Substitution analysis of a 72-residue minibinder modelled against a YbgA family protein

The target is a YbgA family protein from Oceanospirillales; the sequence studied may be a single domain of it. The binder is a minibinder of three helices joined by loops.

Target sequence: MADIYTSYHALLQHHSRQKYRLMAHHYEGYRELGRYLAQAHDQPLDNVVQHYRERFEYHMAFPATRKSHTNVLQHIFGYLKREIDSASKRDILASIEAYRLGQTSLDVPLTLLDRYIQRFGSDYIRQQSYLNPGLHESDTRSHT

Starting binder sequence: QSTAEEELKAAIRAALAALEYMMDNEDEDGYNDDDDDEEYDEERENEEAFGAFLESHEGNEDFFDFMFRKDQ

Modelled complex:
């Protein structure tokens, strides 16, 4: 059994980095698991890890859609609104709209948004698993 | 340092209380109106602060584990 959740801190950090990935699949999972972890600090770690993994997999089994991806992209854009100029904001928003309308694949607005986040985003948003495929190895199908 | 340890425990308790508050009081039904909304600015700032807290204490992962593994 692979043990990627070896501590309570690692679970909290994993959960913090999954906000937008869970938002794309089943946003109630982000809130459910966040509440659970906030209240689970006095439980045996093995039980917490087992429960968290089972529920996380349950929520991630809901399919992401063009609509949910559009919503996520718009939320992530919010982390840039005070950091970049109006022309750049317009470019990003136009790319997201083109995706919403079915004119491009997801990787087009995602790659553009990621470029700006790497330069101007906080460590928190840079480390979101939604933007970093190495943290969720199975999502490449929906991007290509 | 015993005082530093107690300050860390207090910070962790405060962070967990903030996490619970964010999850319990967050209502995210207005997806398309939040780009310029100050309400969602605060939500984003809270998430950033929580994430930053966890990152700043990565070297203290064993301390988090110690809190869990204490059996009375």
């Amino acid at each position: 059994m692979a043990d990627i959740y070896t501590s309570y801190h690692a679970l909290l950090q994993h959960h913090s980095r999954q906000k937008y990935r869970l938002m794309a699949h089943h946003y109630e999972g982000y809130r459910e698991l966040g509440r659970y972890l906030a209240q689970a600090h006095d439980q045996p770690l093995d039980n917490v890890v087992q429960h968290y993994r089972e529920r996380f997999e349950y929520h991630m089994a809901f399919p992401a859609t063009r609509k949910s991806h559009t919503n996520v992209l718009q939320h992530i854009f919010g982390y840039l609104k005070r950091e970049i100029d109006s022309a750049s904001k317009r470019d990003i928003l136009a790319s997201i709209e083109a995706y919403r309308l079915g004119q491009t694949s997801l990787d087009v607005p995602l790659t553009l948004l990621d470029r700006y986040i790497q330069r101007f985003g906080s460590d928190y948003i840079r480390q979101q698993s939604y933007l970093n495929p190495g943290l969720h190895e199975s999502d490449t199908r929906s991007h290509t | 340092q015993s005082t530093a340890e107690e300050e860390l425990k207090a910070a962790i308790r405060a962070a967990l209380a903030a996490l619970e508050y964010m999850m319990d009081n967050e209502d995210e039904d207005g997806y398309n109106d939040d780009d310029d909304d100050e309400e969602y600015d605060e939500e984003r700032e809270n998430e950033e602060a929580f994430g930053a807290f966890l990152e700043s204490h990565e070297g203290n992962e064993d301390f988090f584990d110690f809190m869990f593994r204490k059996d009375q």

The modelled site on the target is mostly helical, with short loops at its edges. One part is apolar and aromatic, including Y8, L12 and A38. Another is basic, with K19, R17, R35 and R82. A third groups Y79, S122 and Y124, and N71, H75 and F77 line a further edge. In the starting design, binder helix 1 lay against G34, A38 and R35, helix 2 faced K19, Y79 and Y124, and helix 3 covered Y8 and H9. Every structure and every statement about binding here was computed; nothing was measured in the laboratory. Each variant was compared with the current lead, which at first was the starting design.

The E48D + L54R variant was predicted to be a much weaker binder than the current lead, which was retained. Both positions are in helix 2. E48 had packed on target Y79 and Y124 and hydrogen-bonded to S122, while L54 had packed on L12 and Q13. The model found no reliable placement for the variant, so its new contacts cannot be read. Putting a charged arginine where leucine met L12 may have contributed, but the two substitutions were not separated.

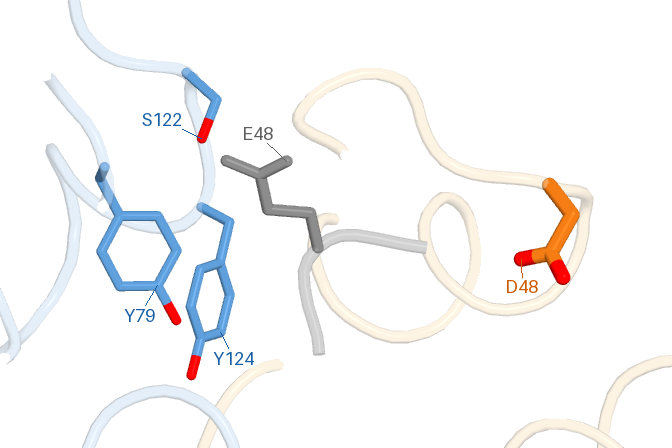
Close-up of E48D laid onto the earlier design's pose, with the old side chain in gray, the new one in orange and target residues Y79, S122 and Y124 in blue. Only one of the repeated predictions is pictured each time, with dashes for its possible hydrogen bonds; some don't hold up in repeat predictions, and the text doesn't count them.

The binder with E47K was modelled as a far weaker hit than the current lead, and the substitution was not kept. E47, in helix 2, had formed a salt bridge with target K19, a hydrogen bond to Y30 and packing contacts with Y124. No dependable pose was obtained for K47. Since this was a single substitution, the predicted loss belongs to it, and the likely reason is charge: lysine would face K19 with repulsion in place of attraction.

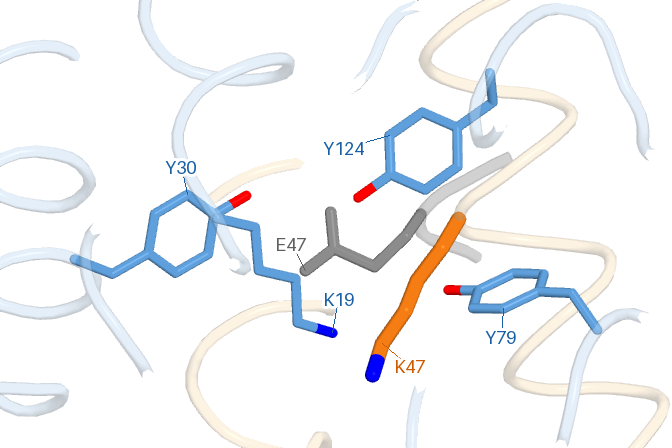
Close-up of E47K with target residues K19, Y30, Y79 and Y124.

With L16G + F68L, the predicted association of the binder with the target seemed to deteriorate severely, and the current lead stood. L16 in helix 1 had packed on target Y8 and L12, and F68 in helix 3 on Y8 and H41. The variant could not be placed with confidence. Both substitutions reduced the apolar side chains available to the same region, which may explain the result, although their shares remain unknown.

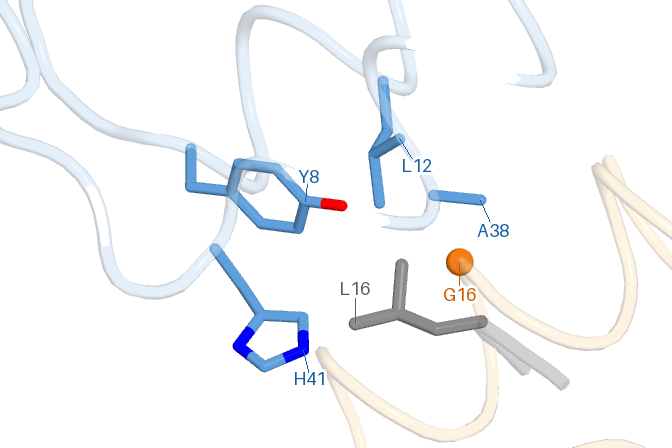
Close-up of L16G with target residues Y8, L12, A38 and H41.

For the binder carrying Y31F, the association with the target was computed to be disfavored relative to the current lead, which stayed in place. Y31, in the loop after helix 1, had packed on N71 and H75. F31 packed on Q74 instead, and its backbone hydrogen-bonded to N71. Elsewhere, E28 gained a salt bridge with R31 and E47 a hydrogen bond to Y124, but E47 no longer packed on Y30. The tyrosine had shown no hydrogen bond to the target, so the loss of its hydroxyl does not directly account for the decline; the shifted packing is a tentative explanation.

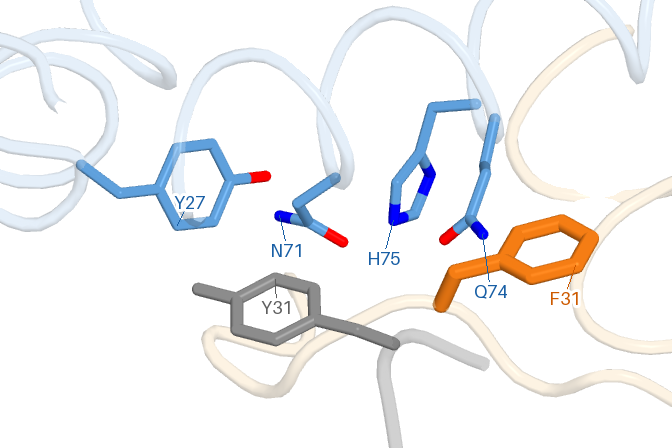
Close-up of Y31F with target residues Y27, N71, Q74 and H75.

The D27A variant was predicted to be a stronger binder than the current lead and replaced it. D27 sits in the same loop, between two glutamates, and had no steady contact with the target. A27 came only marginally within reach of target Y27. So small a contact hardly explains the gain; removing one negative charge from a crowded acidic stretch may have helped.

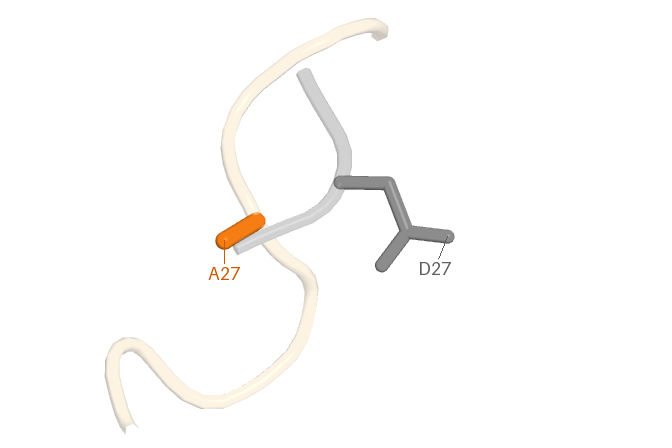
Close-up of D27A, with no target residue close enough to be drawn.

The binder with A27R was modelled as a hit comparable to the current lead, so A27 was kept. The long, positively charged arginine still made only slight contact with target Y27, as alanine had. Nearby, E26 began to pack on Y30. The position appears to accept a large change in size and charge, probably because it lies at the margin of the interface.

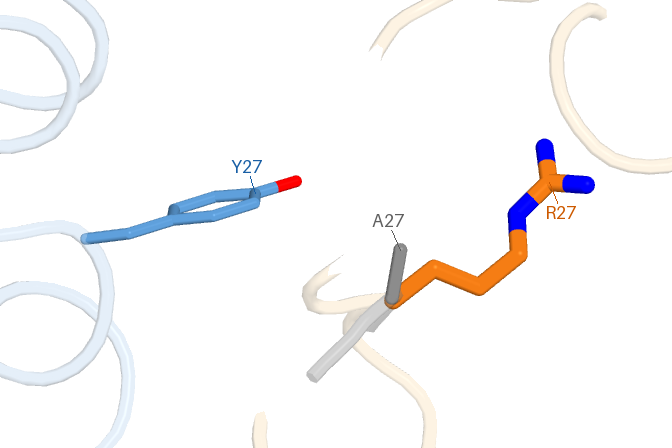
Close-up of A27R with target residue Y27.

With L19I, the predicted association of the binder with the target seemed to deteriorate severely, and L19 was retained. This helix 1 residue had packed on target G34 and A38. No trustworthy pose emerged for I19. Both side chains are apolar and of similar size, so the recorded contacts do not explain so large a loss; a dependence on side-chain shape is only a possibility.

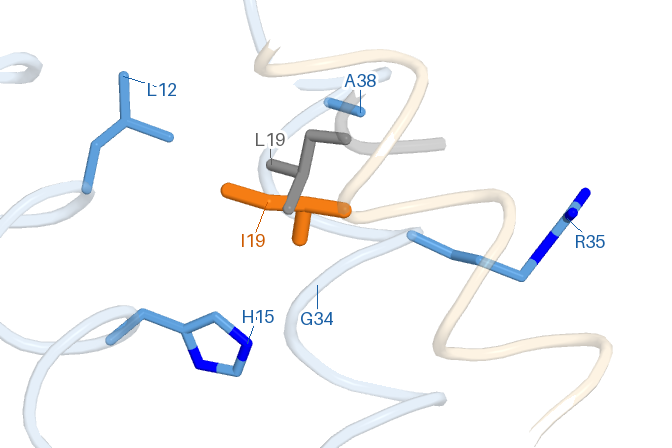
Close-up of L19I laid onto the earlier design's pose, with target residues L12, H15, G34, R35 and A38.

For the binder carrying G30K + E48R, the association with the target was computed to be disfavored relative to the current lead, which was unchanged. In the loop, G30 had only grazed N71 and H75, whereas the backbone of K30 hydrogen-bonded to H75. In helix 2, R48 packed on S122 and Y124 but gave up the packing on Y79 and the hydrogen bond to S122. New contacts also appeared elsewhere: L16 with H41, E43 with K19 and E47 with Y124. These did not offset the predicted loss, for which the missing E48 contacts are a plausible but unproven cause.

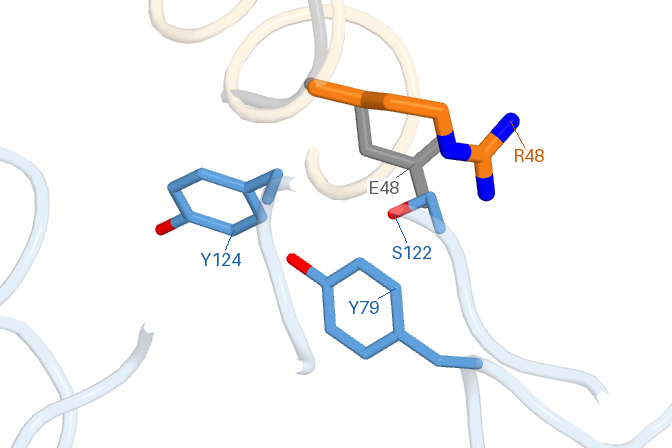
Close-up of E48R with target residues Y79, S122 and Y124.

The G30P + F68V variant was predicted to be a much weaker binder than the current lead and was set aside. P30 would stiffen the loop near N71 and H75, while V68 would offer Y8 and H41 a smaller, non-aromatic surface. The model gave no reliable pose, so neither substitution can be assigned the loss from this variant alone.

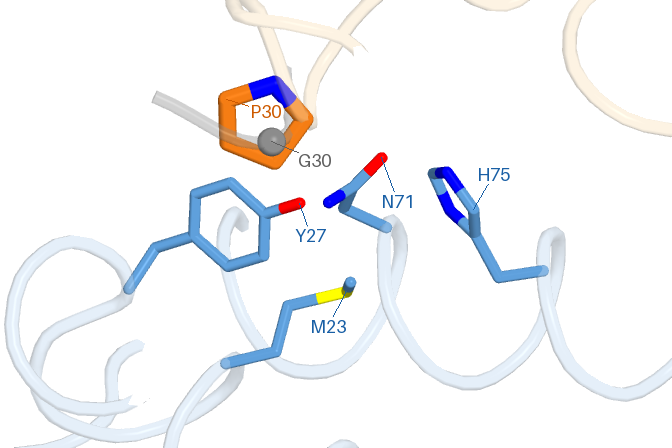
Close-up of G30P with target residues M23, Y27, N71 and H75.

The binder with D29E + D35E was modelled as a stronger hit than the current lead and took its place. Both substitutions lengthened an acidic side chain in the long loop without changing its charge. E29 still had no steady contact, while the backbone of E35 gained a hydrogen bond to target K81. At a distance, E55 formed a salt bridge with R17 and F68 packed on A40. The added contacts fit the predicted gain, but do not show which substitution produced it.

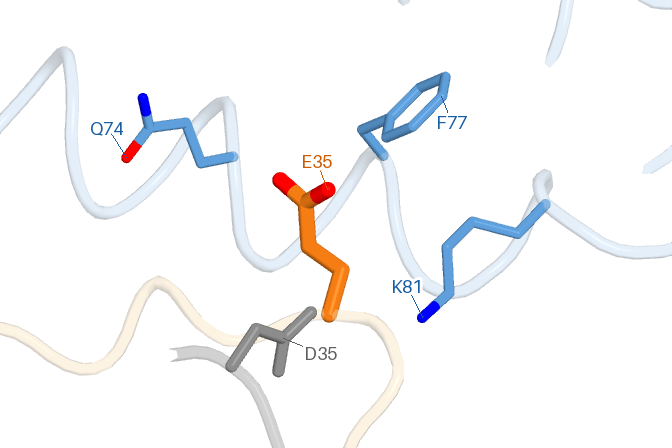
Close-up of D35E, the old binder laid onto the new pose, with target residues Q74, F77 and K81.

With E48K + E61K, the predicted association of the binder with the target seemed to deteriorate severely, and neither substitution was kept. K48 still packed on Y79, S122 and Y124 but lost the hydrogen bond to S122. K61, in helix 3, packed on H9 as E61 had. Contacts of E47 with K19, F64 with Y8 and M67 with H41 also weakened or disappeared. Adding two positive charges near a site rich in basic residues may have been unfavorable, though the pair was not separated.

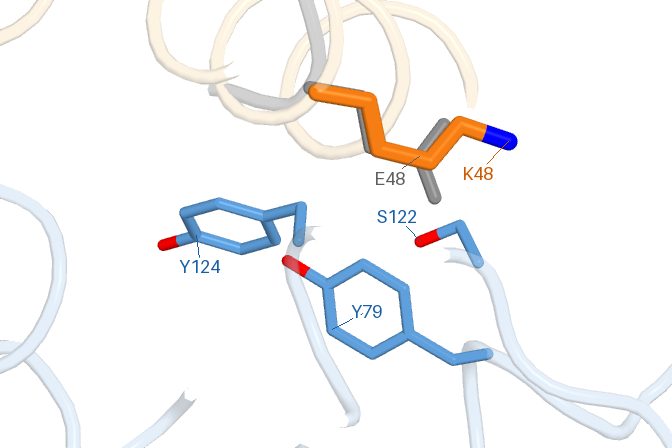
Close-up of E48K with target residues Y79, S122 and Y124.

For the binder carrying E35T + E48K, the association with the target was computed to be strongly disfavored relative to the current lead, which remained. T35 lost the backbone hydrogen bond to K81, and K48 again kept its packing while losing the hydrogen bond to S122. Y31 gained packing on F77 and K81, and Y40 hydrogen-bonded to the backbone of Q74, but R44 lost its contacts with G78. Lost polar contacts may underlie the result, with the contribution of each substitution unresolved.

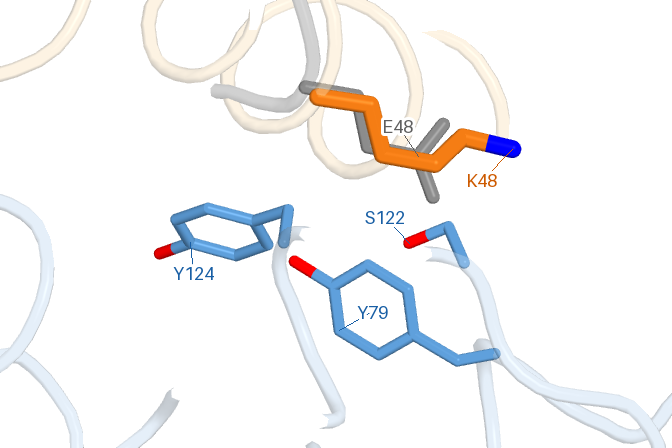
Close-up of E48K with target residues Y79, S122 and Y124.

The M23N + E47V variant was predicted to be a much weaker binder than the current lead, and both original residues stayed. M23 in helix 1 had packed on target Y30, R31, G34 and R35, and E47 had paired with K19 and hydrogen-bonded to Y30. The variant had no dependable pose. Asparagine is a poorer apolar partner than methionine, and valine cannot form a salt bridge; either loss, or both, could be responsible.

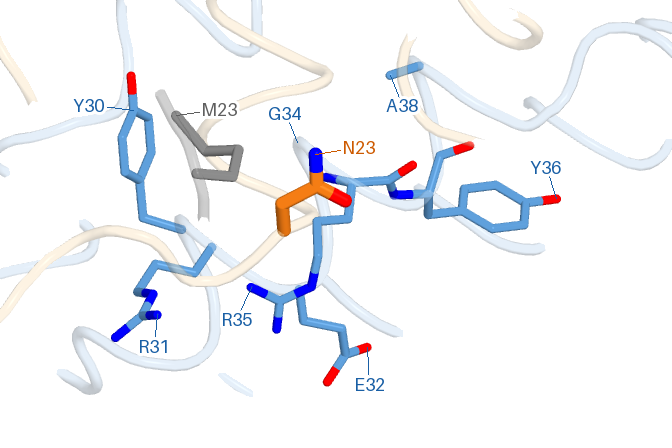
Close-up of M23N laid onto the earlier design's pose, with target residues Y30, R31, E32, G34, R35, Y36 and A38.

The binder with D33L + M67V was modelled as a stronger hit than the current lead and succeeded it. D33, in the long loop, had no steady contact, whereas L33 packed on F77. In helix 3, V67 kept the packing on Y8 but not that on H41. M23 also came to pack on H15, and E58 exchanged packing on H9 for a salt bridge with R17. The new apolar contact between L33 and F77 is a reasonable explanation, though M67V was never tested apart from it.

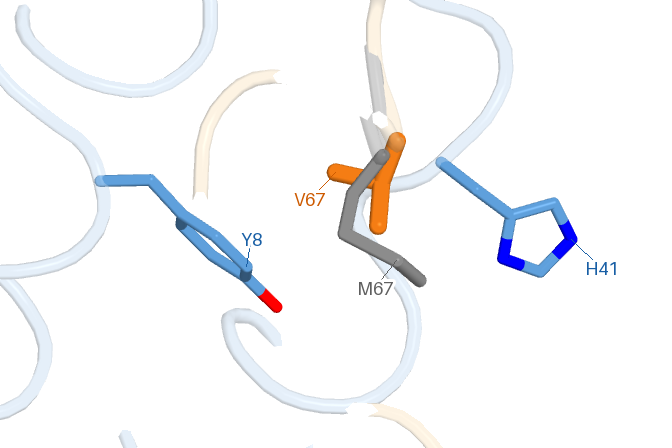
Close-up of M67V with target residues Y8 and H41.

With E58G + F68V, the predicted association of the binder with the target seemed to deteriorate, and the current lead was retained. G58 gave up the hydrogen bond to Q13 and the salt bridge with R17, leaving a marginal contact with H9. F68 had packed on Y8, A40, L45 and V48; V68 reached only Y8 and H41. E35 gained a salt bridge with K89 but lost its backbone hydrogen bond to K81. The loss of a charged partner and of aromatic surface both fit the prediction, and they cannot be ranked.

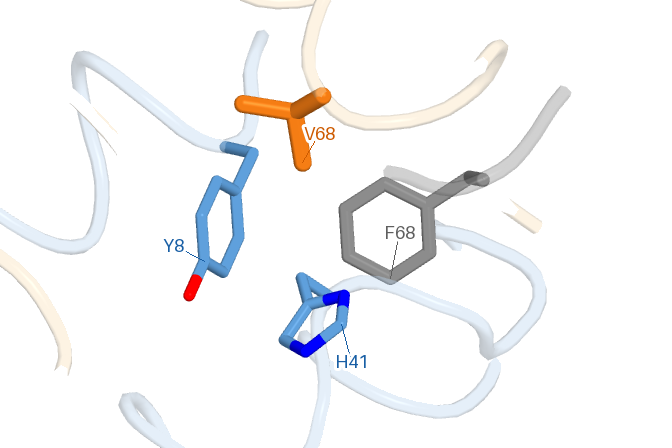
Close-up of F68V, the old binder laid onto the new pose, with target residues Y8 and H41.

For the binder carrying G30P + D71M, the association with the target was computed to be favored over the current lead, and this variant became the new one. P30 packed on N71, Q74 and H75, where glycine had made only slight contact. M71, near the end of the chain, packed on H41, where aspartate had touched nothing steadily. E28 gained backbone hydrogen bonds to N71 and H75, while L16 lost its packing on Y8 and L12. More apolar surface at both positions may account for the gain. G30P had also appeared in the much weaker pairing with F68V, so proline is not ruled out here, but its separate effect is unknown.

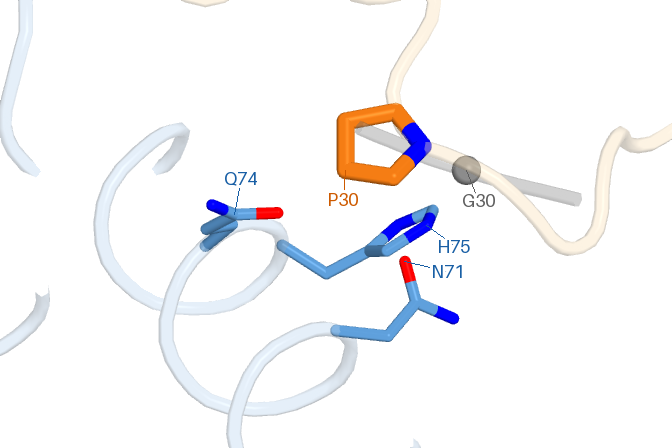
Close-up of G30P with target residues N71, Q74 and H75.

The D37N + E61R variant was predicted to be no different from the current lead in binding, and it was not carried forward. N37 kept a slight contact with K81 but lost the one with R82. R61 still packed on H9 and added hydrogen bonds to H9 and Q13. Those additions brought no predicted net gain, perhaps because they lie at the edge of the interface.

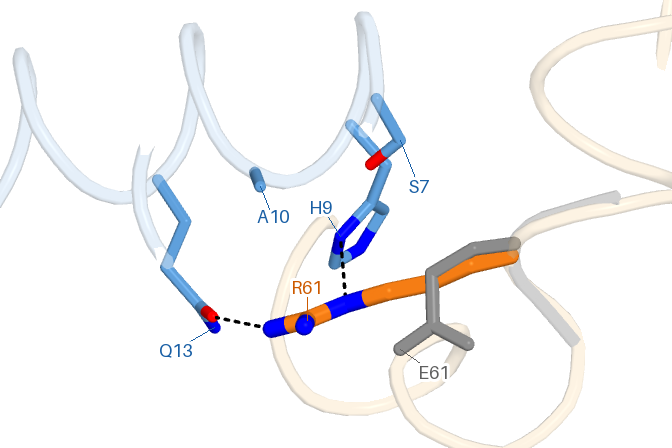
Close-up of E61R with target residues S7, H9, A10 and Q13.

The best design overall was therefore the lead established with G30P + D71M. It carries seven substitutions relative to the start: D27A, D29E, G30P, D33L, D35E, M67V and D71M. Its predicted binding was far better than that of the starting design, and its modelled interface was confident.

Final binder sequence: QSTAEEELKAAIRAALAALEYMMDNEAEEPYNLDEDDEEYDEERENEEAFGAFLESHEGNEDFFDFVFRKMQ

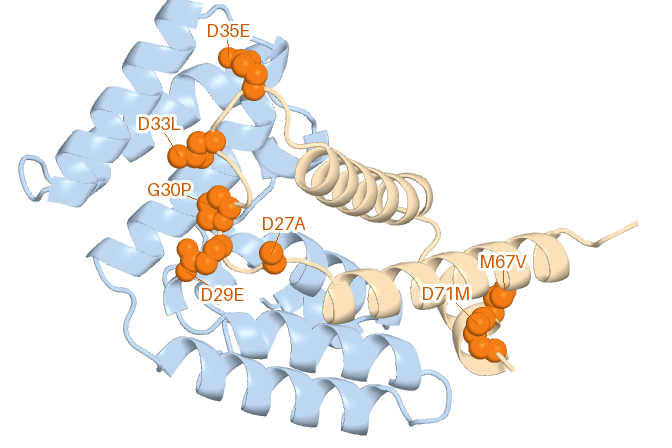
The whole final complex, with the target in pale blue, the binder in pale orange and the side chains that differ from the start as orange spheres.

Taken together, the predictions favor a binder that matches the target's apolar and basic patches separately. On helix 1, L19 against G34 and A38 should stay leucine, since even isoleucine was predicted to be much worse. M23 contacts Y30, G34 and R35 and probably needs an apolar side chain, although M23N was tested only alongside E47V.

On helix 2, position 47 calls for an acid opposite K19. Lysine alone was predicted to be strongly unfavorable, and valine failed to help in a pair. E48, beside Y79, S122 and Y124, also appears best left as glutamate: aspartate, arginine and lysine all occurred in weaker variants, but always with a second substitution. L54 belongs to the apolar contact with L12, with the same reservation about L54R.

On helix 3, the predictions favor a large aromatic residue at position 68, facing Y8, A40 and H41; leucine and valine appeared only in weaker pairs. E58 is best kept for its partners Q13 and R17, again on paired evidence. Position 61 is less clear, because arginine was tolerated in one pair while lysine occurred in a much weaker one.

The loop between helices 1 and 2 offered more room for improvement. Y31 should remain tyrosine. Position 27 accepted alanine or arginine equally, and both were preferred to aspartate. Apolar residues that reach the target, such as L33 on F77 and P30 on N71, Q74 and H75, accompanied predicted gains, as did M71 on H41 near the end of the chain. The main things to avoid are positive charge facing K19, loss of apolar surface at the helical core, and the assumption that an added contact must improve binding.